Scientist: The starting design is a nanobody against the N-acyltransferase YncA from Rhodobacterales.

Target: MIRPATPDDAPALSAIWNRVIRETTSIFNATERSEAEIAEITLSGDPFFVWDESGVKGMARWFPFRGTDGYRHTVEHTILLAPGLQGRGVGQAMMQRLFETAREADKHVMVACVTAENTAGIAFHERMGFVRTGTMPEVGRKFGRWLDLAILQKRL

Starting nanobody: QVQLVESGGGLVQAGGSLRLSCGASGTTRIFHLQGWYRQASGKQRELVASISIDGRAVYADSVKGRFTISRDNAKNTVYLQMNSLKPEDTAVYYCKAKRYIGGAAYYYWGQGTQVTVSS

Predicted structure:
């Protein structure tokens, strides 16, 4: 079930978030986040939800795209699911919660930044109504190689 | 024109205590999140403690049980009580605050205050 994250979720969120950091290019940053940093993010005032199915199995959040007032109606998001949830509609349900809450907060655009090699992730976002607007070649570096970033957006 | 000003830093012997304060000038608005970060020489800045507007606090593992963060919304001030200080706590301590205005997030940092813990 989808519910707001709390600081008590930080150990479980750390496991999900840091596995993605260590093992994939879905996040270009290589430095893992501490449980304290994750707990702070749950308190930050940005919307932050978990998929709770006998424990936290996924997370999704949205936050300002850029921190100035001209962008105040534009947000970006992160969605991370533990393995084994694919094909069950969990990603769609979590994204719909992000859309609902962003619309309630008067947001106009949601941005997705997806590693270009994650073709399934790009396809997922396109099914959720995002449109690919560009690709930024070689803006990331991880595992000894250059990485491209796909930019998608959705009108809310 | 918002300024965060730290005070209470200084030199203290291991096992001692200090209380840091961070006042805000140039605004009467309450911050959604206030916190303390520190940077030791040659290291990256790290979170020490943060406290939300409703008083929920989080702490780095290295300071749990020794440090307490609190806030006084009426004075627009955040405090860090540091007990049982160790040489490893030596760093510049920075106050940070975050608030939302019209849906945009704004971040503010203080200039830092030096804390030195001698063995």
């Amino acid at each position: 079930m989808i519910r707001p994250a709390t600081p008590d979720d930080a150990p479980a969120l750390s496991a999900i978030w840091n596995r993605v950091i260590r093992e994939t290019t879905s996040i270009f940053n290589a430095t893992e986040r501490s449980e304290a940093e994750i707990a702070e993010i749950t308190l930050s005032g940005d919307p932050f939800f978990v998929w709770d199915e006998s424990g936290v199995k996924g997370m999704a959040r949205w936050f300002p795209f850029r921190g100035t007032d001209g962008y105040r109606h534009t947000v970006e998001h992160t969605i991370l699911l533990a393995p084994g949830l694919q094909g069950r509609g969990v990603g769609q349900a979590m994204m719909q919660r992000l859309f609902e809450t962003a619309r309630e907060a008067d947001k106009h655009v949601m941005v997705a930044c997806v590693t270009a090699e994650n073709t399934a992730g790009i396809a997922f976002h396109e099914r959720m109504g995002f449109v690919r607007t560009g690709t930024m070649p070689e803006v990331g570096r991880k595992f000894g190689r250059w990485l491209d970033l796909a930019i998608l957006q959705k009108r809310l | 024109q918002v300024q965060l000003v730290e005070s209470g830093g200084g030199l203290v012997q291991a096992g001692g205590s200090l209380r840091l304060s961070c006042g805000a000038s140039g605004t009467t608005r309450i911050f959604h999140l206030q916190g303390w970060y520190r940077q030791a020489s040659g290291k990256q800045r790290e979170l020490v403690a943060s406290i939300s507007i409703d008083g929920r606090a989080v702490y780095a593992d290295s300071v749990k049980g020794r440090f307490t963060i609190s806030r006084d919304n009426a004075k627009n001030t955040v405090y860090l009580q540091m007990n049982s200080l160790k040489p490893e706590d030596t760093a510049v301590y920075y106050c940070k605050a975050k608030r939302y205005i019209g849906g945009a997030a704004y971040y503010y940092w203080g200039q830092g205050t030096q804390v030195t813990v001698s063995s």

How does it sit?

Colleague: Every structure and binding effect here is computed, not measured. Numbering runs sequentially along each chain, without an antibody scheme.

The nanobody covers a target helix and the following loop. Its Y37 and S50 hydrogen-bond to target E40, while its L33, L47 and V58 pack around that glutamate. Binder S52 and R56 rest against target L43. From CDR3, K98 forms a salt bridge with target D46, Y100 hydrogen-bonds to the same aspartate, and the G103 backbone bonds to target K107.

Scientist: What happens with binder substitutions L to V at position 33, A to L at 105 and Y to K at 106?

Colleague: Computed binding goes down sharply, and no reliable pose emerges. Binder L33 lies against target E40, L43 and S44, whereas the other two only graze the target. Shorter valine may lose that packing, though its effect isn't isolated.

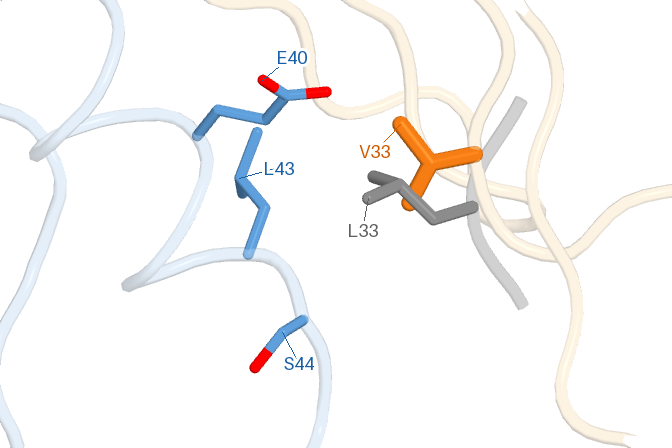
L to V at position 33 near target E40, L43 and S44, with the old side chain gray, the new orange and target residues blue. These views use one predicted model apiece and draw its polar contacts as dashes; some don't hold up in repeat predictions, and the text doesn't count them.

Scientist: And S to E at position 52 with Y to I at 59?

Colleague: The pair is predicted to be very damaging, leaving the placement uncertain. Binder Y59 hardly reaches the target, but S52 meets target L43. A glutamate there plausibly brings bulk and negative charge too near target E40.

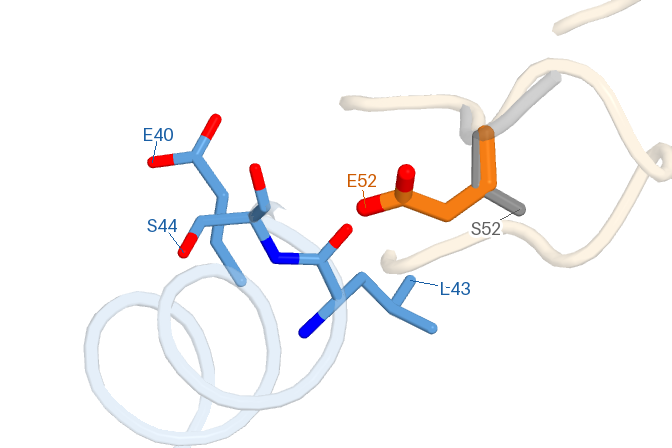
S to E at position 52, overlaid on the earlier pose, with target E40, L43 and S44.

Scientist: What about L to Q at position 33, Y to L at 100 and A to N at 104?

Colleague: This variant is far inferior by the score and lacks a dependable pose. Glutamine makes a packing position polar, and leucine cannot reproduce tyrosine's side-chain hydrogen bonding to target D46. Either could matter.

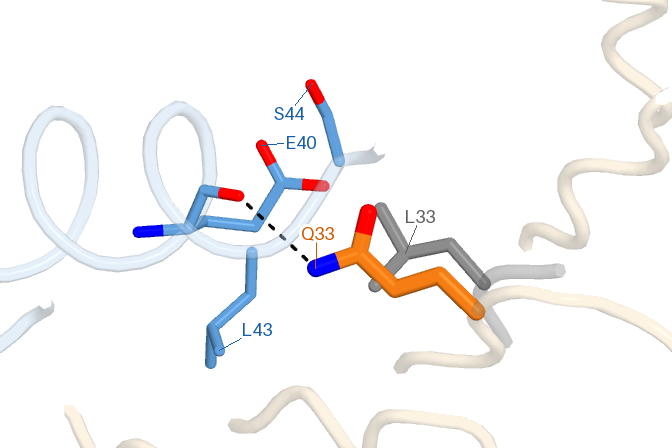
L to Q at position 33 beside target E40, L43 and S44.

Scientist: Take S to I at position 50, Y to W at 100 and G to S at 102.

Colleague: These are expected to hurt badly. The new arrangement is unclear, but isoleucine lacks the hydroxyl that bonds to target E40, and tryptophan may fit poorly beside target D46.

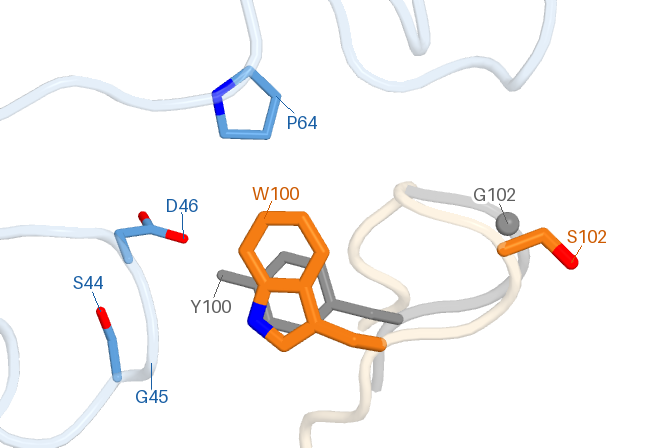
Y to W at position 100 and G to S at 102, with target S44, G45, D46 and P64.

Scientist: How do V to L at position 58 and Y to R at 100 fare?

Colleague: The modelled interaction gets much weaker, so the start remains the running best. Binder V58 fits against target A39 and E40, where leucine might crowd the helix. Without a trustworthy pose, arginine's part is unknown.

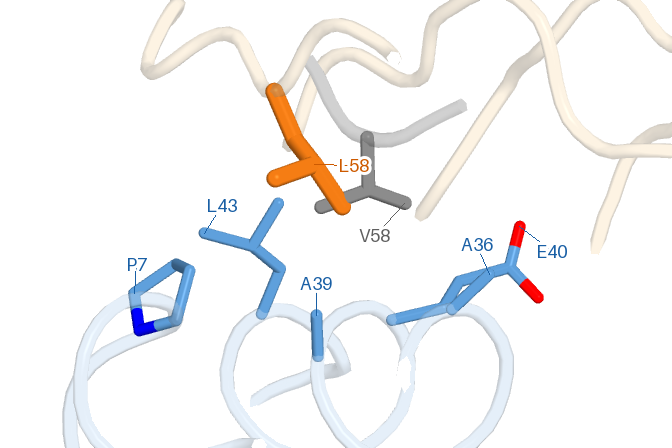
V to L at position 58 near target A36, A39, E40 and L43.

Scientist: And S to T at position 52, K to L at 98 and Y to R at 100?

Colleague: Computed binding goes up, and all three carry forward into the running best. Binder T52 still meets target L43. Leucine at 98 gives up lysine's salt bridge to target D46 and packs against target S44, while binder R100 takes over both that bridge and the bond to S44's backbone. Elsewhere, binder H32 and Q44 gain hydrogen bonds to target S44 and T31 respectively, and binder R56 loosens from target L43.

Since arginine also appears in the previous variant, either leucine at 58 is the trouble there or arginine needs these companions.

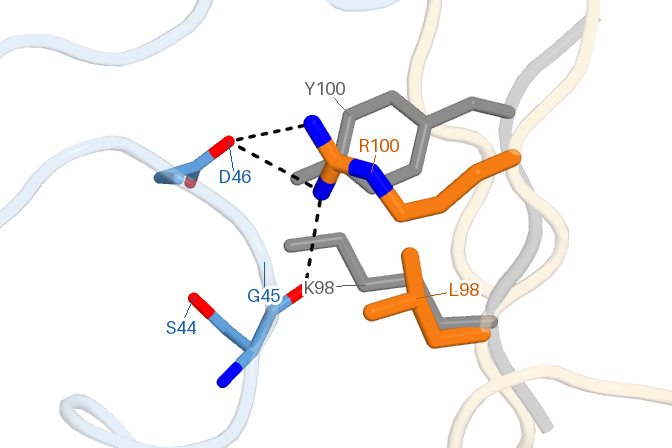
Y to R at position 100 and K to L at 98, with target S44, G45 and D46.

Scientist: What of L to P at position 33, K to R at 96 and G to I at 103?

Colleague: They are predicted to be severely damaging, with no convincing docking. In the running best, binder L33 packs against target E40 and binder K96 forms a salt bridge with it. Proline and arginine could disturb that arrangement, while isoleucine could strain the backbone that bonds to target K107.

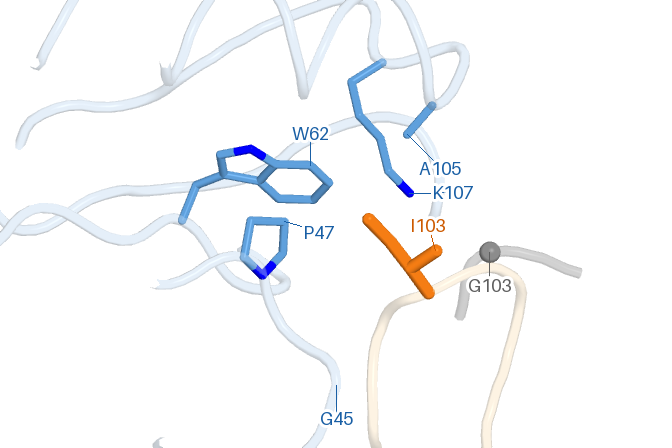
G to I at position 103, overlaid on the earlier pose, with target G45, P47, W62 and K107.

Scientist: Consider T to L at position 52 and R to V at 100.

Colleague: Computed binding drops steeply, and the pose becomes unreliable. Valine cannot supply a salt bridge to target D46, and leucine may be too large beside target L43.

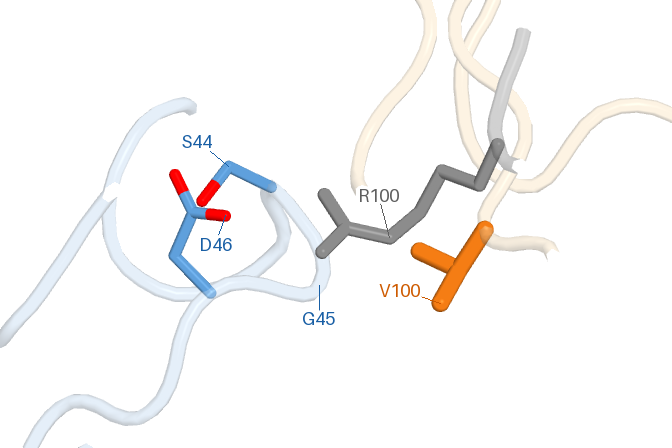
R to V at position 100 beside target S44, G45 and D46.

Scientist: What about R to Y at position 56, R to H at 100 and A to N at 104?

Colleague: The modelled interaction gets far weaker. Yet binder Y56 gains packing against target P7 and L43, binder N104 bonds to target K107, and further hydrogen bonds appear. Histidine keeps the contacts with target S44 and G45 but loses the D46 salt bridge, suggesting that this charge pair outweighs the gains.

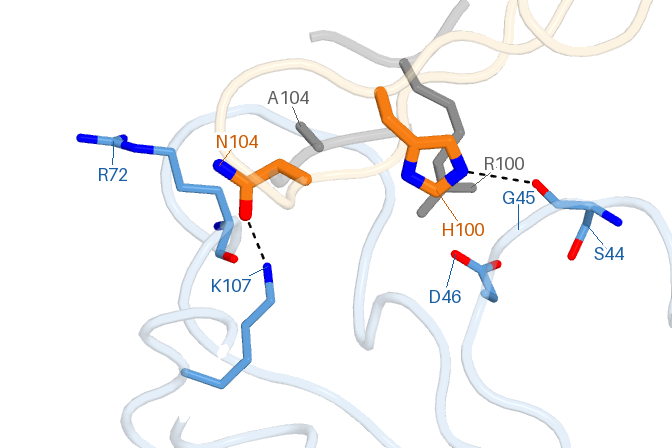
R to H at position 100 and A to N at 104, with target S44, D46, R72 and K107.

Scientist: And G to R at position 102 with A to L at 104?

Colleague: The pair is predicted to be advantageous and joins the running best. Alanine only brushes target R72, whereas leucine lies against target T68, D69 and R72. Binder position 102 makes little contact before or after, so the added packing is the likelier cause, though unproven. Binder D61 also ends up near the like-charged target E35.

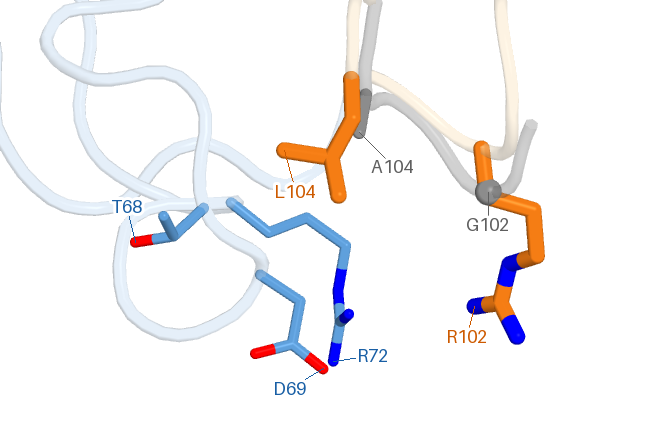
A to L at position 104 and G to R at 102, with target T68, D69 and R72.

Scientist: How about R to Q at position 56 and Y to E at 107?

Colleague: They are predicted to be tolerated, without displacing the running best. Glutamine sits more closely against target L43, while glutamate loses tyrosine's faint contact with target S44. Both positions seem peripheral.

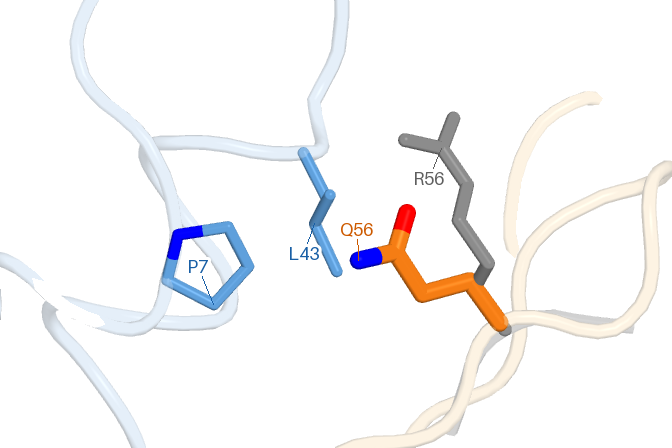
R to Q at position 56 near target P7 and L43.

Scientist: And R to Q at position 56 with Y to F at 106?

Colleague: Computed binding stays about level, and neither is kept. Binder Q56 again meets target L43, and binder F106 settles against target G67. Packing against target T31 and E37 is lost, perhaps offsetting this.

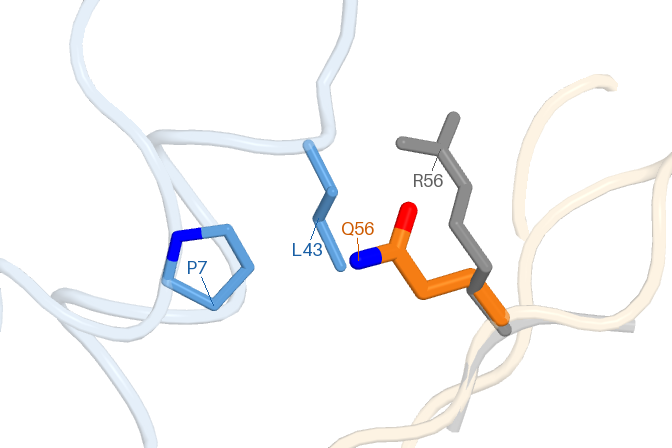
Target P7 and L43 alongside R to Q at position 56.

Scientist: Take S to I at position 50, L to R at 98 and R to L at 100.

Colleague: By the score this is far inferior, and its placement is unresolved. It removes the side chains that bond to target E40 from position 50 and to target D46 from 100. Arginine at 98 apparently cannot compensate.

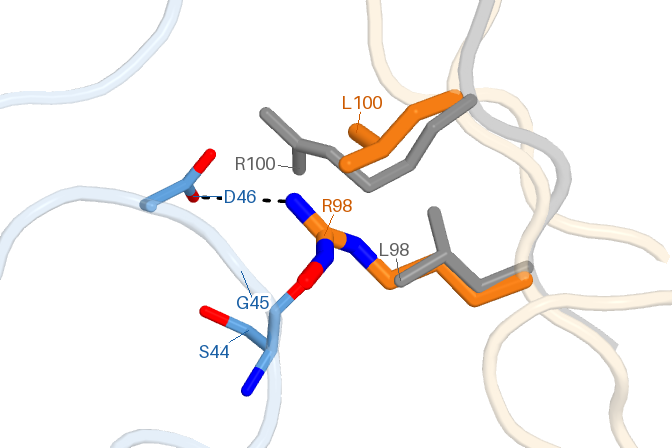
L to R at position 98 and R to L at 100, with target S44, G45 and D46.

Scientist: What do S to R at position 50 and L to R at 104 do?

Colleague: They are expected to hurt greatly, leaving no credible pose. Arginine might seem suited to target E40 and D69, but it probably overfills serine's space, and at 104 it may repel target R72.

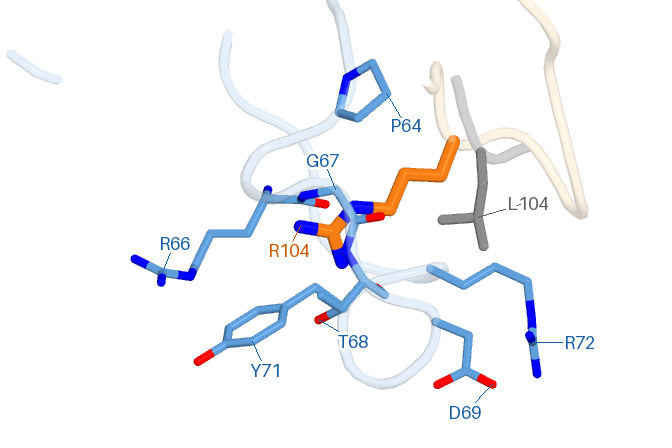
L to R at position 104, overlaid on the earlier pose, with target T68, D69 and R72.

Scientist: And V to H at position 58 with A to F at 105?

Colleague: Computed binding goes far down, with no settled geometry to explain it. Binder V58 rests on target A39 and binder A105 skims target P64, so there may be no room for rings.

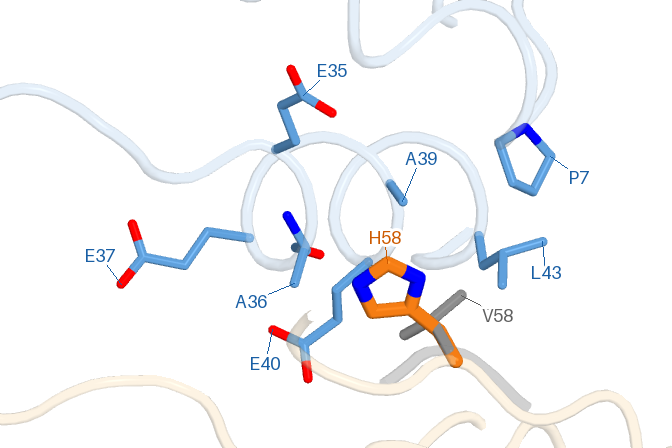
V to H at position 58, overlaid on the earlier pose, with target A36, A39, E40 and L43.

Scientist: Which design is best overall?

Colleague: The one combining S to T at position 52, K to L at 98, Y to R at 100, G to R at 102 and A to L at 104. It is far superior to the start by the score, with a confidently predicted interface.

Final nanobody: QVQLVESGGGLVQAGGSLRLSCGASGTTRIFHLQGWYRQASGKQRELVASITIDGRAVYADSVKGRFTISRDNAKNTVYLQMNSLKPEDTAVYYCKALRRIRGLAYYYWGQGTQVTVSS

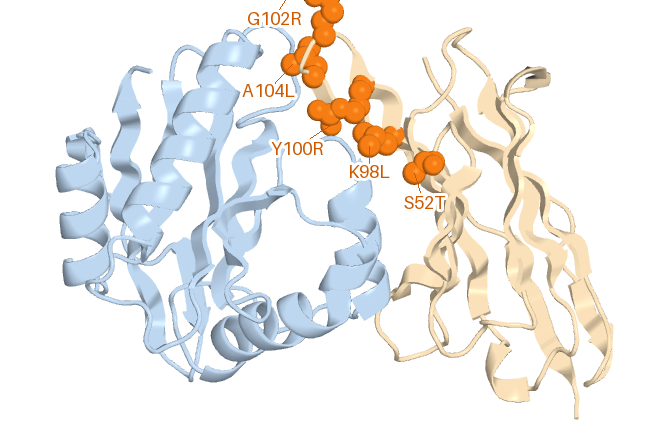
The final complex, with the target pale blue, the binder pale orange and substituted side chains as orange spheres.

Scientist: So what does this target want from a binder?

Colleague: The predictions favor surrounding target E40 with hydrogen-bond donors at binder Y37 and S50, a positive charge at K96, and aliphatic packing from L33 and L47. They also favor compact binder V58 and T52 along the helix, R100 paired with target D46, binder L98 against target S44, and binder L104 against the target loop bearing T68, D69 and R72. Binder positions 56, 106 and 107 appear to allow some variation.

They disfavor bulk at binder positions 50, 52 and 58, replacing L33, arginine at 104, and losing the salt bridge to target D46. Because the substitutions come in groups, each single-position preference remains an inference.